Sequence variants of a minibinder against death-on-curing protein

The starting design is a 69-residue minibinder that lays two helices and their connecting loop against the bacterial death-on-curing protein. All structures and outcomes here are computed, not measured.

Target sequence: MKEPKWINEKTVLAIHHEQIAIHGRLSGIRDEGLMLSALERPKNLFFYENADILRCAAAYTFGLVRNHAFQDGNKRTGFIVGVAFLLLNGYKFSAAEPDVVLKISSLAAGELTEAELLDWISAHSTLHTKPS

Starting binder sequence: SAETIRMLKFYAWILNVDATIIKILEILVPNPGLSGLSKEELKEIAKEVQDQYKKLFAKYEKAKKEIEQ

In silico complex, binder last:
Amino acid sequence: MKEPKWINEKTVLAIHHEQIAIHGRLSGIRDEGLMLSALERPKNLFFYENADILRCAAAYTFGLVRNHAFQDGNKRTGFIVGVAFLLLNGYKFSAAEPDVVLKISSLAAGELTEAELLDWISAHSTLHTKPS
Amino acid sequence: SAETIRMLKFYAWILNVDATIIKILEILVPNPGLSGLSKEELKEIAKEVQDQYKKLFAKYEKAKKEIEQ
């Protein structure tokens, strides 16, 4: 399998900044190590566990929401990063807005497992592999 | 009312998410090769998210007006 296009720290911080700009937060980061861990885990799953694109996307969202790397906006940031990763790697994600809020809130509350998150992402993602 | 305020928070959450996804797509559309999707597909997705945003923004504005009387 071809190596995915990864989400880097600059991209995550830009997305996070968009989510909290109106609150005037100086850094937005609570724990940089936890943020970096959430960005590294999808790569480790790919290289050592043969994770596909969908599994890596779930790992991004799960890690950013559950690691609580930011002072605020972890839910929205985690969801958007997962969607951005899918777009970079040829997937279209589409789910109803109330469903998104419910799923991501359940994830943050510890009521949704990573496997259940993966199932939901997979059910709402379509691969478009046409190169031209 | 408390119900209307909850609806405003719900709509604002999603509007913020959609706005950021639109900005991401605005970067991807003119830069072929940054994503695994064609320019035409990215434009289609952007249209869908923009339409969704417009519908939700109308609901948000209605709820806001209801509070303001």
């Amino acid at each position: 399998m071809k190596e995915p296009k990864w989400i880097n720290e600059k991209t995550v911080l830009a997305i996070h900044h968009e989510q909290i700009a109106i609150h005037g937060r100086l850094s937005g980061i609570r724990d940089e190590g936890l943020m970096l861990s959430a960005l590294e885990r999808p790569k480790n799953l790919f290289f050592y566990e043969n994770a596909d694109i969908l599994r890596c996307a779930a790992a991004y969202t799960f890690g950013l929401v559950r690691n609580h790397a930011f002072q605020d906006g972890n839910k929205r940031t985690g969801f958007i990063v997962g969607v951005a990763f899918l777009l970079l790697n040829g997937y279209k994600f589409s789910a109803a807005e109330p469903d998104v809020v419910l799923k991501i809130s359940s994830l943050a509350a510890g009521e949704l497992t990573e496997a259940e998150l993966l199932d939901w992402i997979s059910a709402h993602s379509t691969l478009h592999t046409k190169p031209s | 009312s408390a119900e209307t305020i909850r609806m405003l928070k719900f709509y604002a959450w999603i509007l913020n998410v959609d706005a950021t996804i639109i900005k991401i797509l605005e970067i991807l559309v003119p830069n072929p090769g940054l994503s695994g999707l064609s320019k035409e597909e990215l434009k289609e997705i952007a249209k869908e998210v923009q339409d969704q945003y417009k519908k939700l923004f109308a609901k948000y504005e209605k709820a806001k007006k209801e509070i303001e009387q």

On the binder's first helix, F10, W13 and I14 gather around target V101, V17 sits against target F79 and I80, and K23 forms a salt bridge with target E18. The loop runs past target K5 and L88, and the second helix reaches target H128, K92 and E97. Each trial alters the parent sequence, meaning the best design so far, and is compared with it.

Trial 1. Is V17→Q a good or bad idea for binding?

Result: A bad idea; predicted binding drops sharply. Valine packs against target R76, F79 and I80, and the variant cannot be placed reliably. A longer, polar side chain probably suits this largely hydrophobic patch poorly.

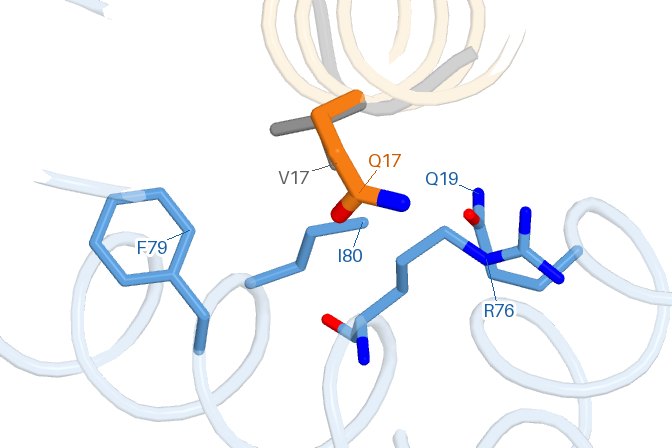
V17→Q on the parent's pose, with the old side chain gray, the new one orange and target Q19, R76, F79 and I80 blue. Each close-up shows one of several predicted models, with close polar atoms joined by dashes; only those that persist from model to model count as bonds in the text.

Trial 2. Do W13→D and S35→F weaken the interaction?

Result: Yes, the modelled interaction is far weaker. W13 lies against target K75, R76 and V101, while S35 in the loop touches target L88. No dependable pose emerges. Losing the broad indole surface is a plausible cause, though phenylalanine could also crowd the loop.

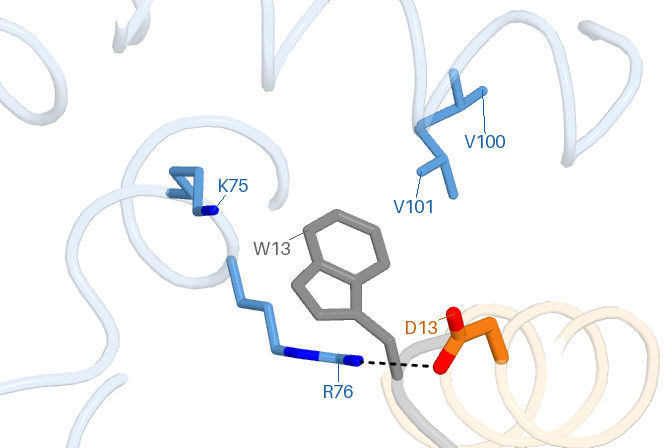
W13→D beside target K75, R76, V100 and V101.

Trial 3. Would I24→V and Q52→R be worth keeping?

Result: No, predicted binding declines. I24 contacts target I15, and Q52 hydrogen-bonds to target E97. Valine offers one carbon fewer for packing. Arginine could in principle pair with E97, but the variant's placement is too uncertain to tell which change hurts.

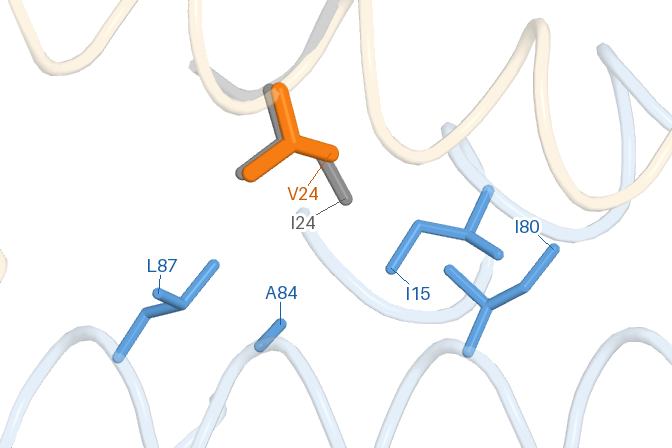
I24→V on the parent's pose, near target I15, I80, A84 and L87.

Trial 4. L37→Y with E41→Q: good or bad for binding?

Result: Bad; computed affinity falls steeply. Both original residues rest on target H128, and L37 also meets target G90. The added hydroxyl or the lost charge might disturb this junction of loop and second helix, but there is no trustworthy pose to check.

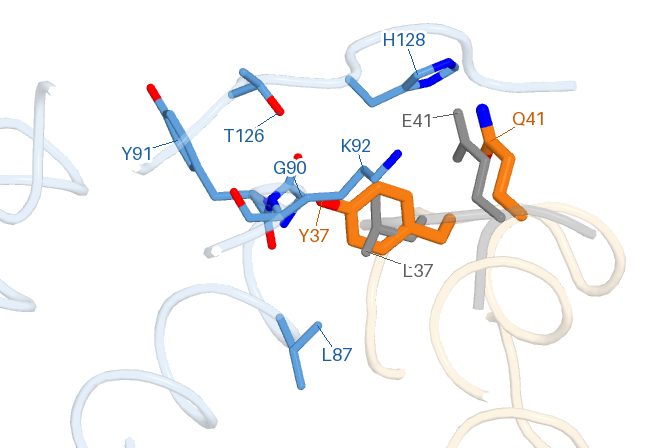
L37→Y and E41→Q on the parent's pose, near target G90, Y91 and H128.

Trial 5. Do S35→A and Q52→Y loosen the binder's hold?

Result: Yes, greatly, in the prediction. Alanine removes a hydroxyl beside target L88, and tyrosine puts a bulky ring where an amide bonds to target E97. Either could matter, and the new contacts are unresolved.

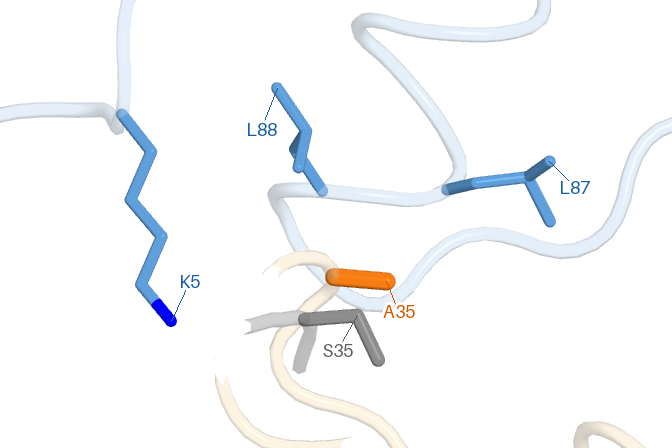
S35→A on the parent's pose, near target K5, L87 and L88.

Trial 6. If W13→Y and V17→L were adopted, would they be worth keeping?

Result: No, expected binding declines severely, with no clear docking arrangement. W13 and V17, a helical turn apart, both press on target R76. The replacements remain aromatic and aliphatic respectively, which suggests that shape matters at one or both positions.

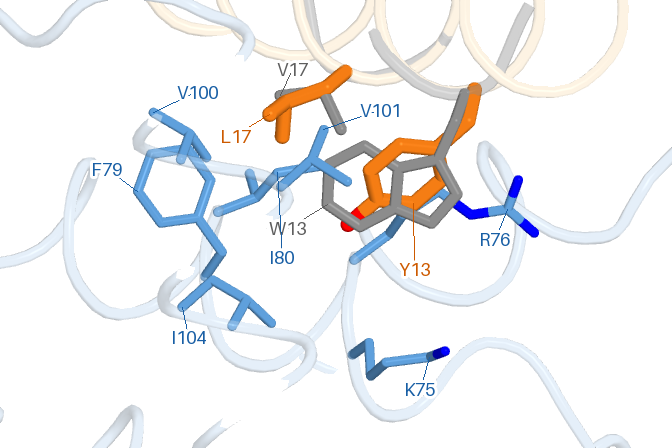
W13→Y and V17→L on the parent's pose, near target R76, F79, I80 and V101.

Trial 7. Is combining G33→W with S35→L a good idea?

Result: No; predicted binding drops a long way. The G33 backbone hydrogen-bonds to target K5, and S35 sits against target L88. The variant's pose is uncertain, but larger side chains may keep the loop from adopting the shape these contacts need.

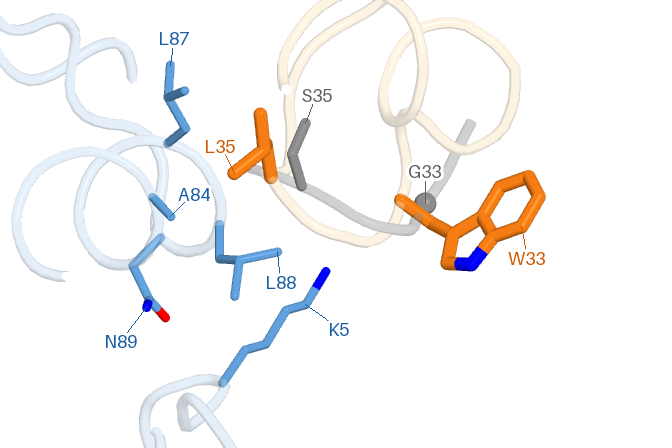
G33→W and S35→L on the parent's pose, near target K5, L87 and L88.

Trial 8. Does I14→E weaken the interaction?

Result: Yes, the computed interaction weakens. Isoleucine packs against target E97 and V101. Glutamate's contacts cannot be assigned, but it probably gives up hydrophobic packing while bringing a repelling negative charge toward E97.

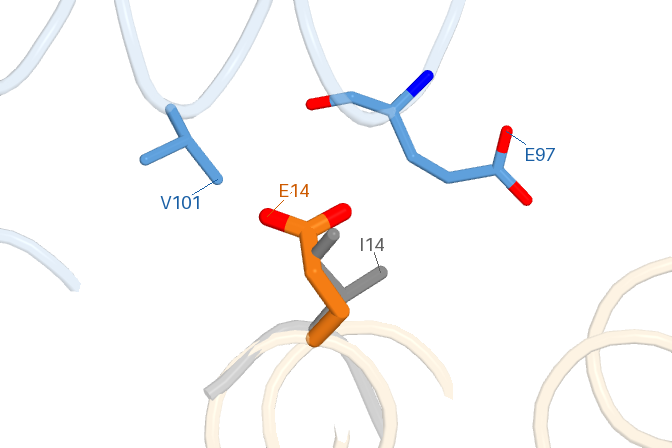
I14→E on the parent's pose, near target E97 and V101.

Trial 9. Would L28→I and L37→K be worth adopting?

Result: No, modelled binding is much poorer, so the starting design remains the parent sequence. L28 only grazes target L87 and L88, whereas L37 packs against target G90 and H128. That makes the charged lysine the likelier cause, although the changes are not separated and no reliable pose results.

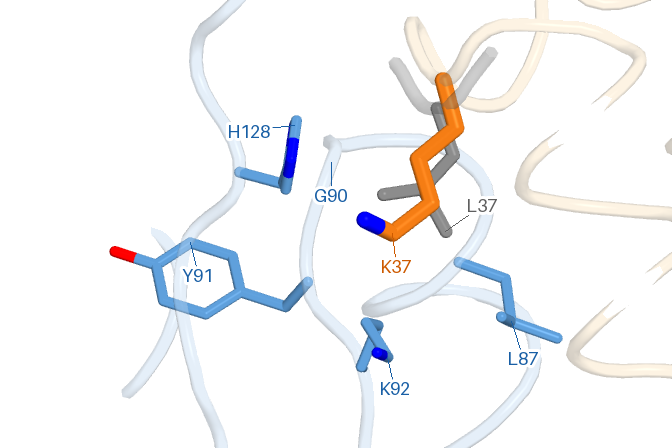
L37→K on the parent's pose, near target G90, K92 and H128.

Trial 10. I14→M with N16→P: good idea or bad?

Result: Good; predicted affinity rises, and both changes enter the parent sequence. Methionine stays against target E97 and trades target V101 for V100. Like asparagine, proline is hydrogen-bonded to target Q19, here through its backbone, and its ring adds packing against target I22 and H23. Elsewhere, binder F10 reaches target L102, binder I21 meets target V83, and the binder's W13 backbone bonds to target R76. The helix appears to seat more fully, though neither change can take sole credit.

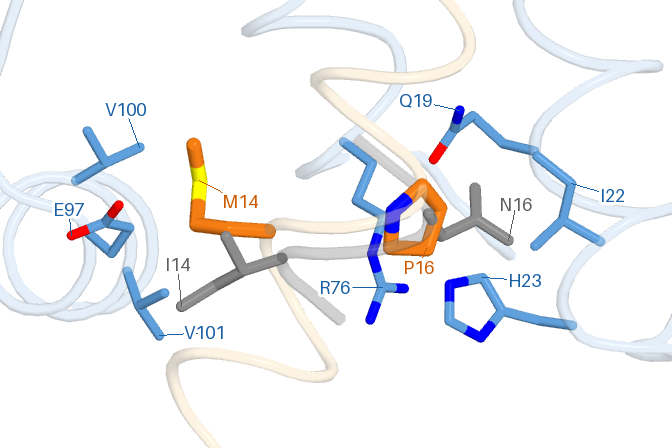
I14→M and N16→P with target Q19, I22, H23, E97 and V100.

Trial 11. Do V17→W and G33→R weaken the interaction?

Result: Yes, the predicted loss is large, and no settled pose is found. G33 now only brushes target K5, while V17 still packs against target R76, F79 and I80. Together with the glutamine and leucine variants, this suggests little room beyond valine, though arginine may contribute.

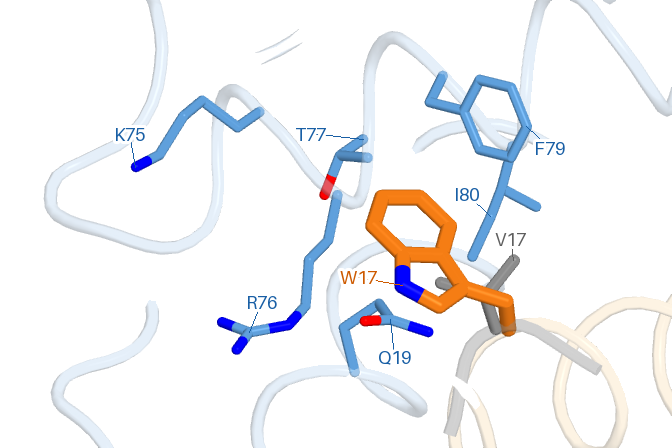
V17→W among target R76, F79 and I80.

Trial 12. If G36→L were adopted, would it be worth keeping?

Result: Yes, computed binding improves greatly, and the change joins the parent sequence. Leucine retains the backbone-to-backbone hydrogen bond with target L88 and adds packing against target K5 and N89. The gain probably comes from covering surface that glycine, lacking a side chain, leaves bare.

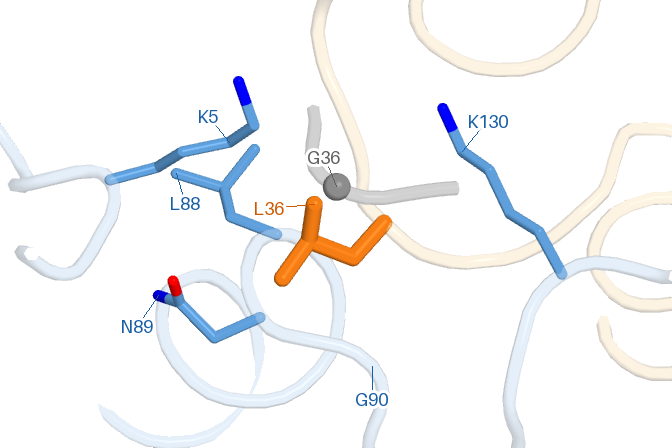
G36→L beside target K5, L88 and N89.

Trial 13. Is I24→Y good or bad for binding?

Result: Bad; expected affinity falls sharply. Isoleucine rests on target I15, but tyrosine finds no lasting partner. The binder shifts, and its F10, W13 and L25 lose contact with target V101, K75 and L87, respectively. The ring seems too large to fit without unseating the helix.

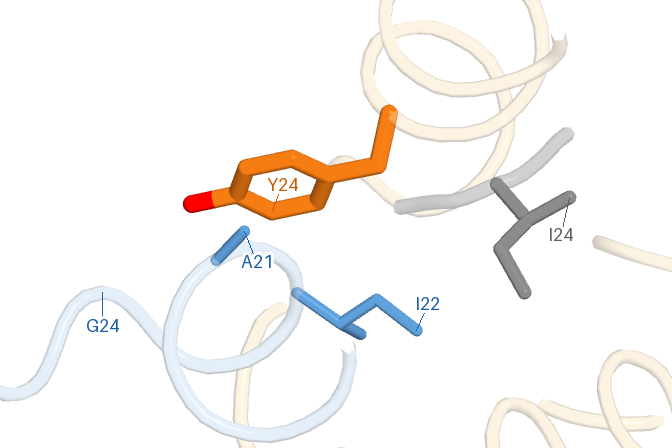
I24→Y with the old binder laid onto the new pose, near target A21, I22 and G24.

Trial 14. Does L37→F weaken the interaction?

Result: No, the modelled interaction is essentially unaffected, and the parent sequence keeps leucine. Phenylalanine preserves the contacts with target L87, G90 and H128 and adds target Y91 without evident benefit. Either hydrophobic side chain apparently serves.

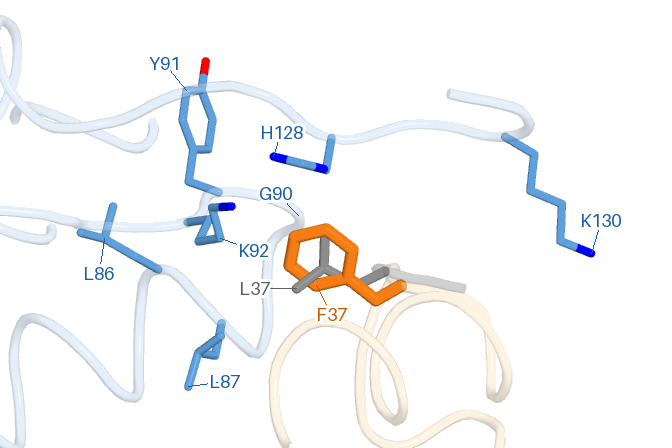
L37→F against target L87, G90, Y91 and H128.

Trial 15. Would L37→S be worth keeping?

Result: No, predicted binding declines. Serine holds none of leucine's contacts with target L87, G90 and H128. Binder L28 and S35 also let go of target L88, and binder G33 loses its bond to target K5. New packing by binder L34 and L42 apparently fails to compensate, suggesting that a sizeable hydrophobic residue here anchors the loop.

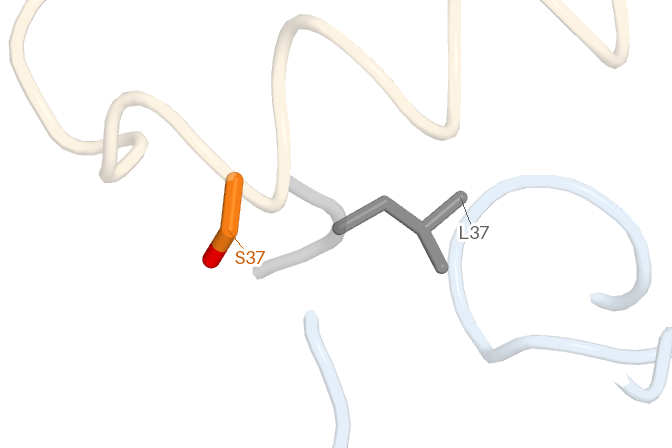
L37→S with the old binder laid onto the new pose and no target residue near enough to draw.

Trial 16. D18→L with E41→T: good idea or bad?

Result: Good; computed affinity rises, and both changes are kept. Aspartate holds a negative charge near target E97, while the neutral leucine hardly touches it. Threonine maintains the contact with target H128, and binder Q52 gains a hydrogen bond to E97 relative to the parent sequence. Relief of charge repulsion is a likely explanation, but neither change is tested alone.

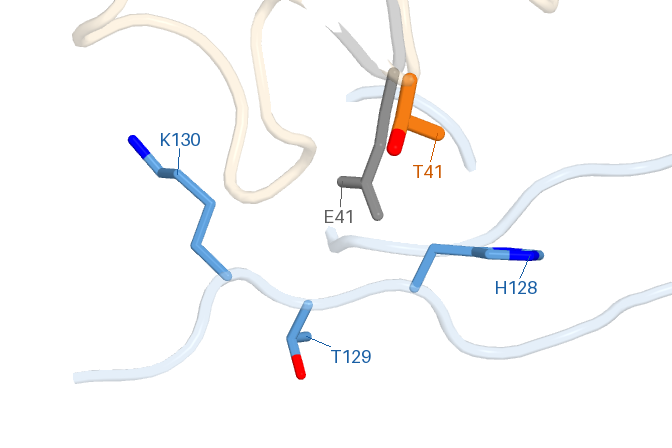
E41→T beside target H128, T129 and K130.

The best design overall carries I14→M, N16→P, D18→L, G36→L and E41→T. It is predicted to bind far better than the starting design, with a confidently modelled interface.

Final binder sequence: SAETIRMLKFYAWMLPVLATIIKILEILVPNPGLSLLSKETLKEIAKEVQDQYKKLFAKYEKAKKEIEQ

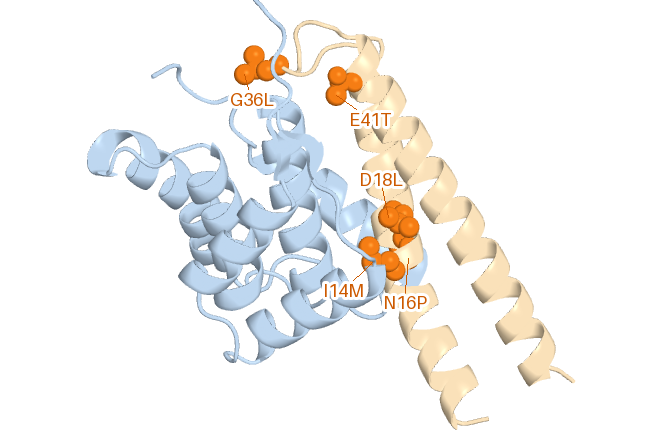
The final complex, with the target pale blue, the binder pale orange and side chains that differ from the start as orange spheres.

Against this target, the predictions favor a closely fitted, mostly hydrophobic first helix: tryptophan at binder position 13, compact valine at 17 against target F79 and I80, and isoleucine at 24 against target I15. Methionine at 14 and proline at 16 are favored as a pair, as are leucine at 18 and threonine at 41. In the loop, they favor leucine at 36, with its backbone bonded to target L88, and leucine or phenylalanine at 37. Binder K23, E48 and Q52 supply polar partners for target E18, K92 and E97.

The predictions argue against acidic residues near target E97, a longer polar side chain at binder position 17, a bulky ring at 24 and a small polar residue at 37. Replacing binder W13, G33, S35 or Q52 also looks risky, although that evidence comes only from paired changes.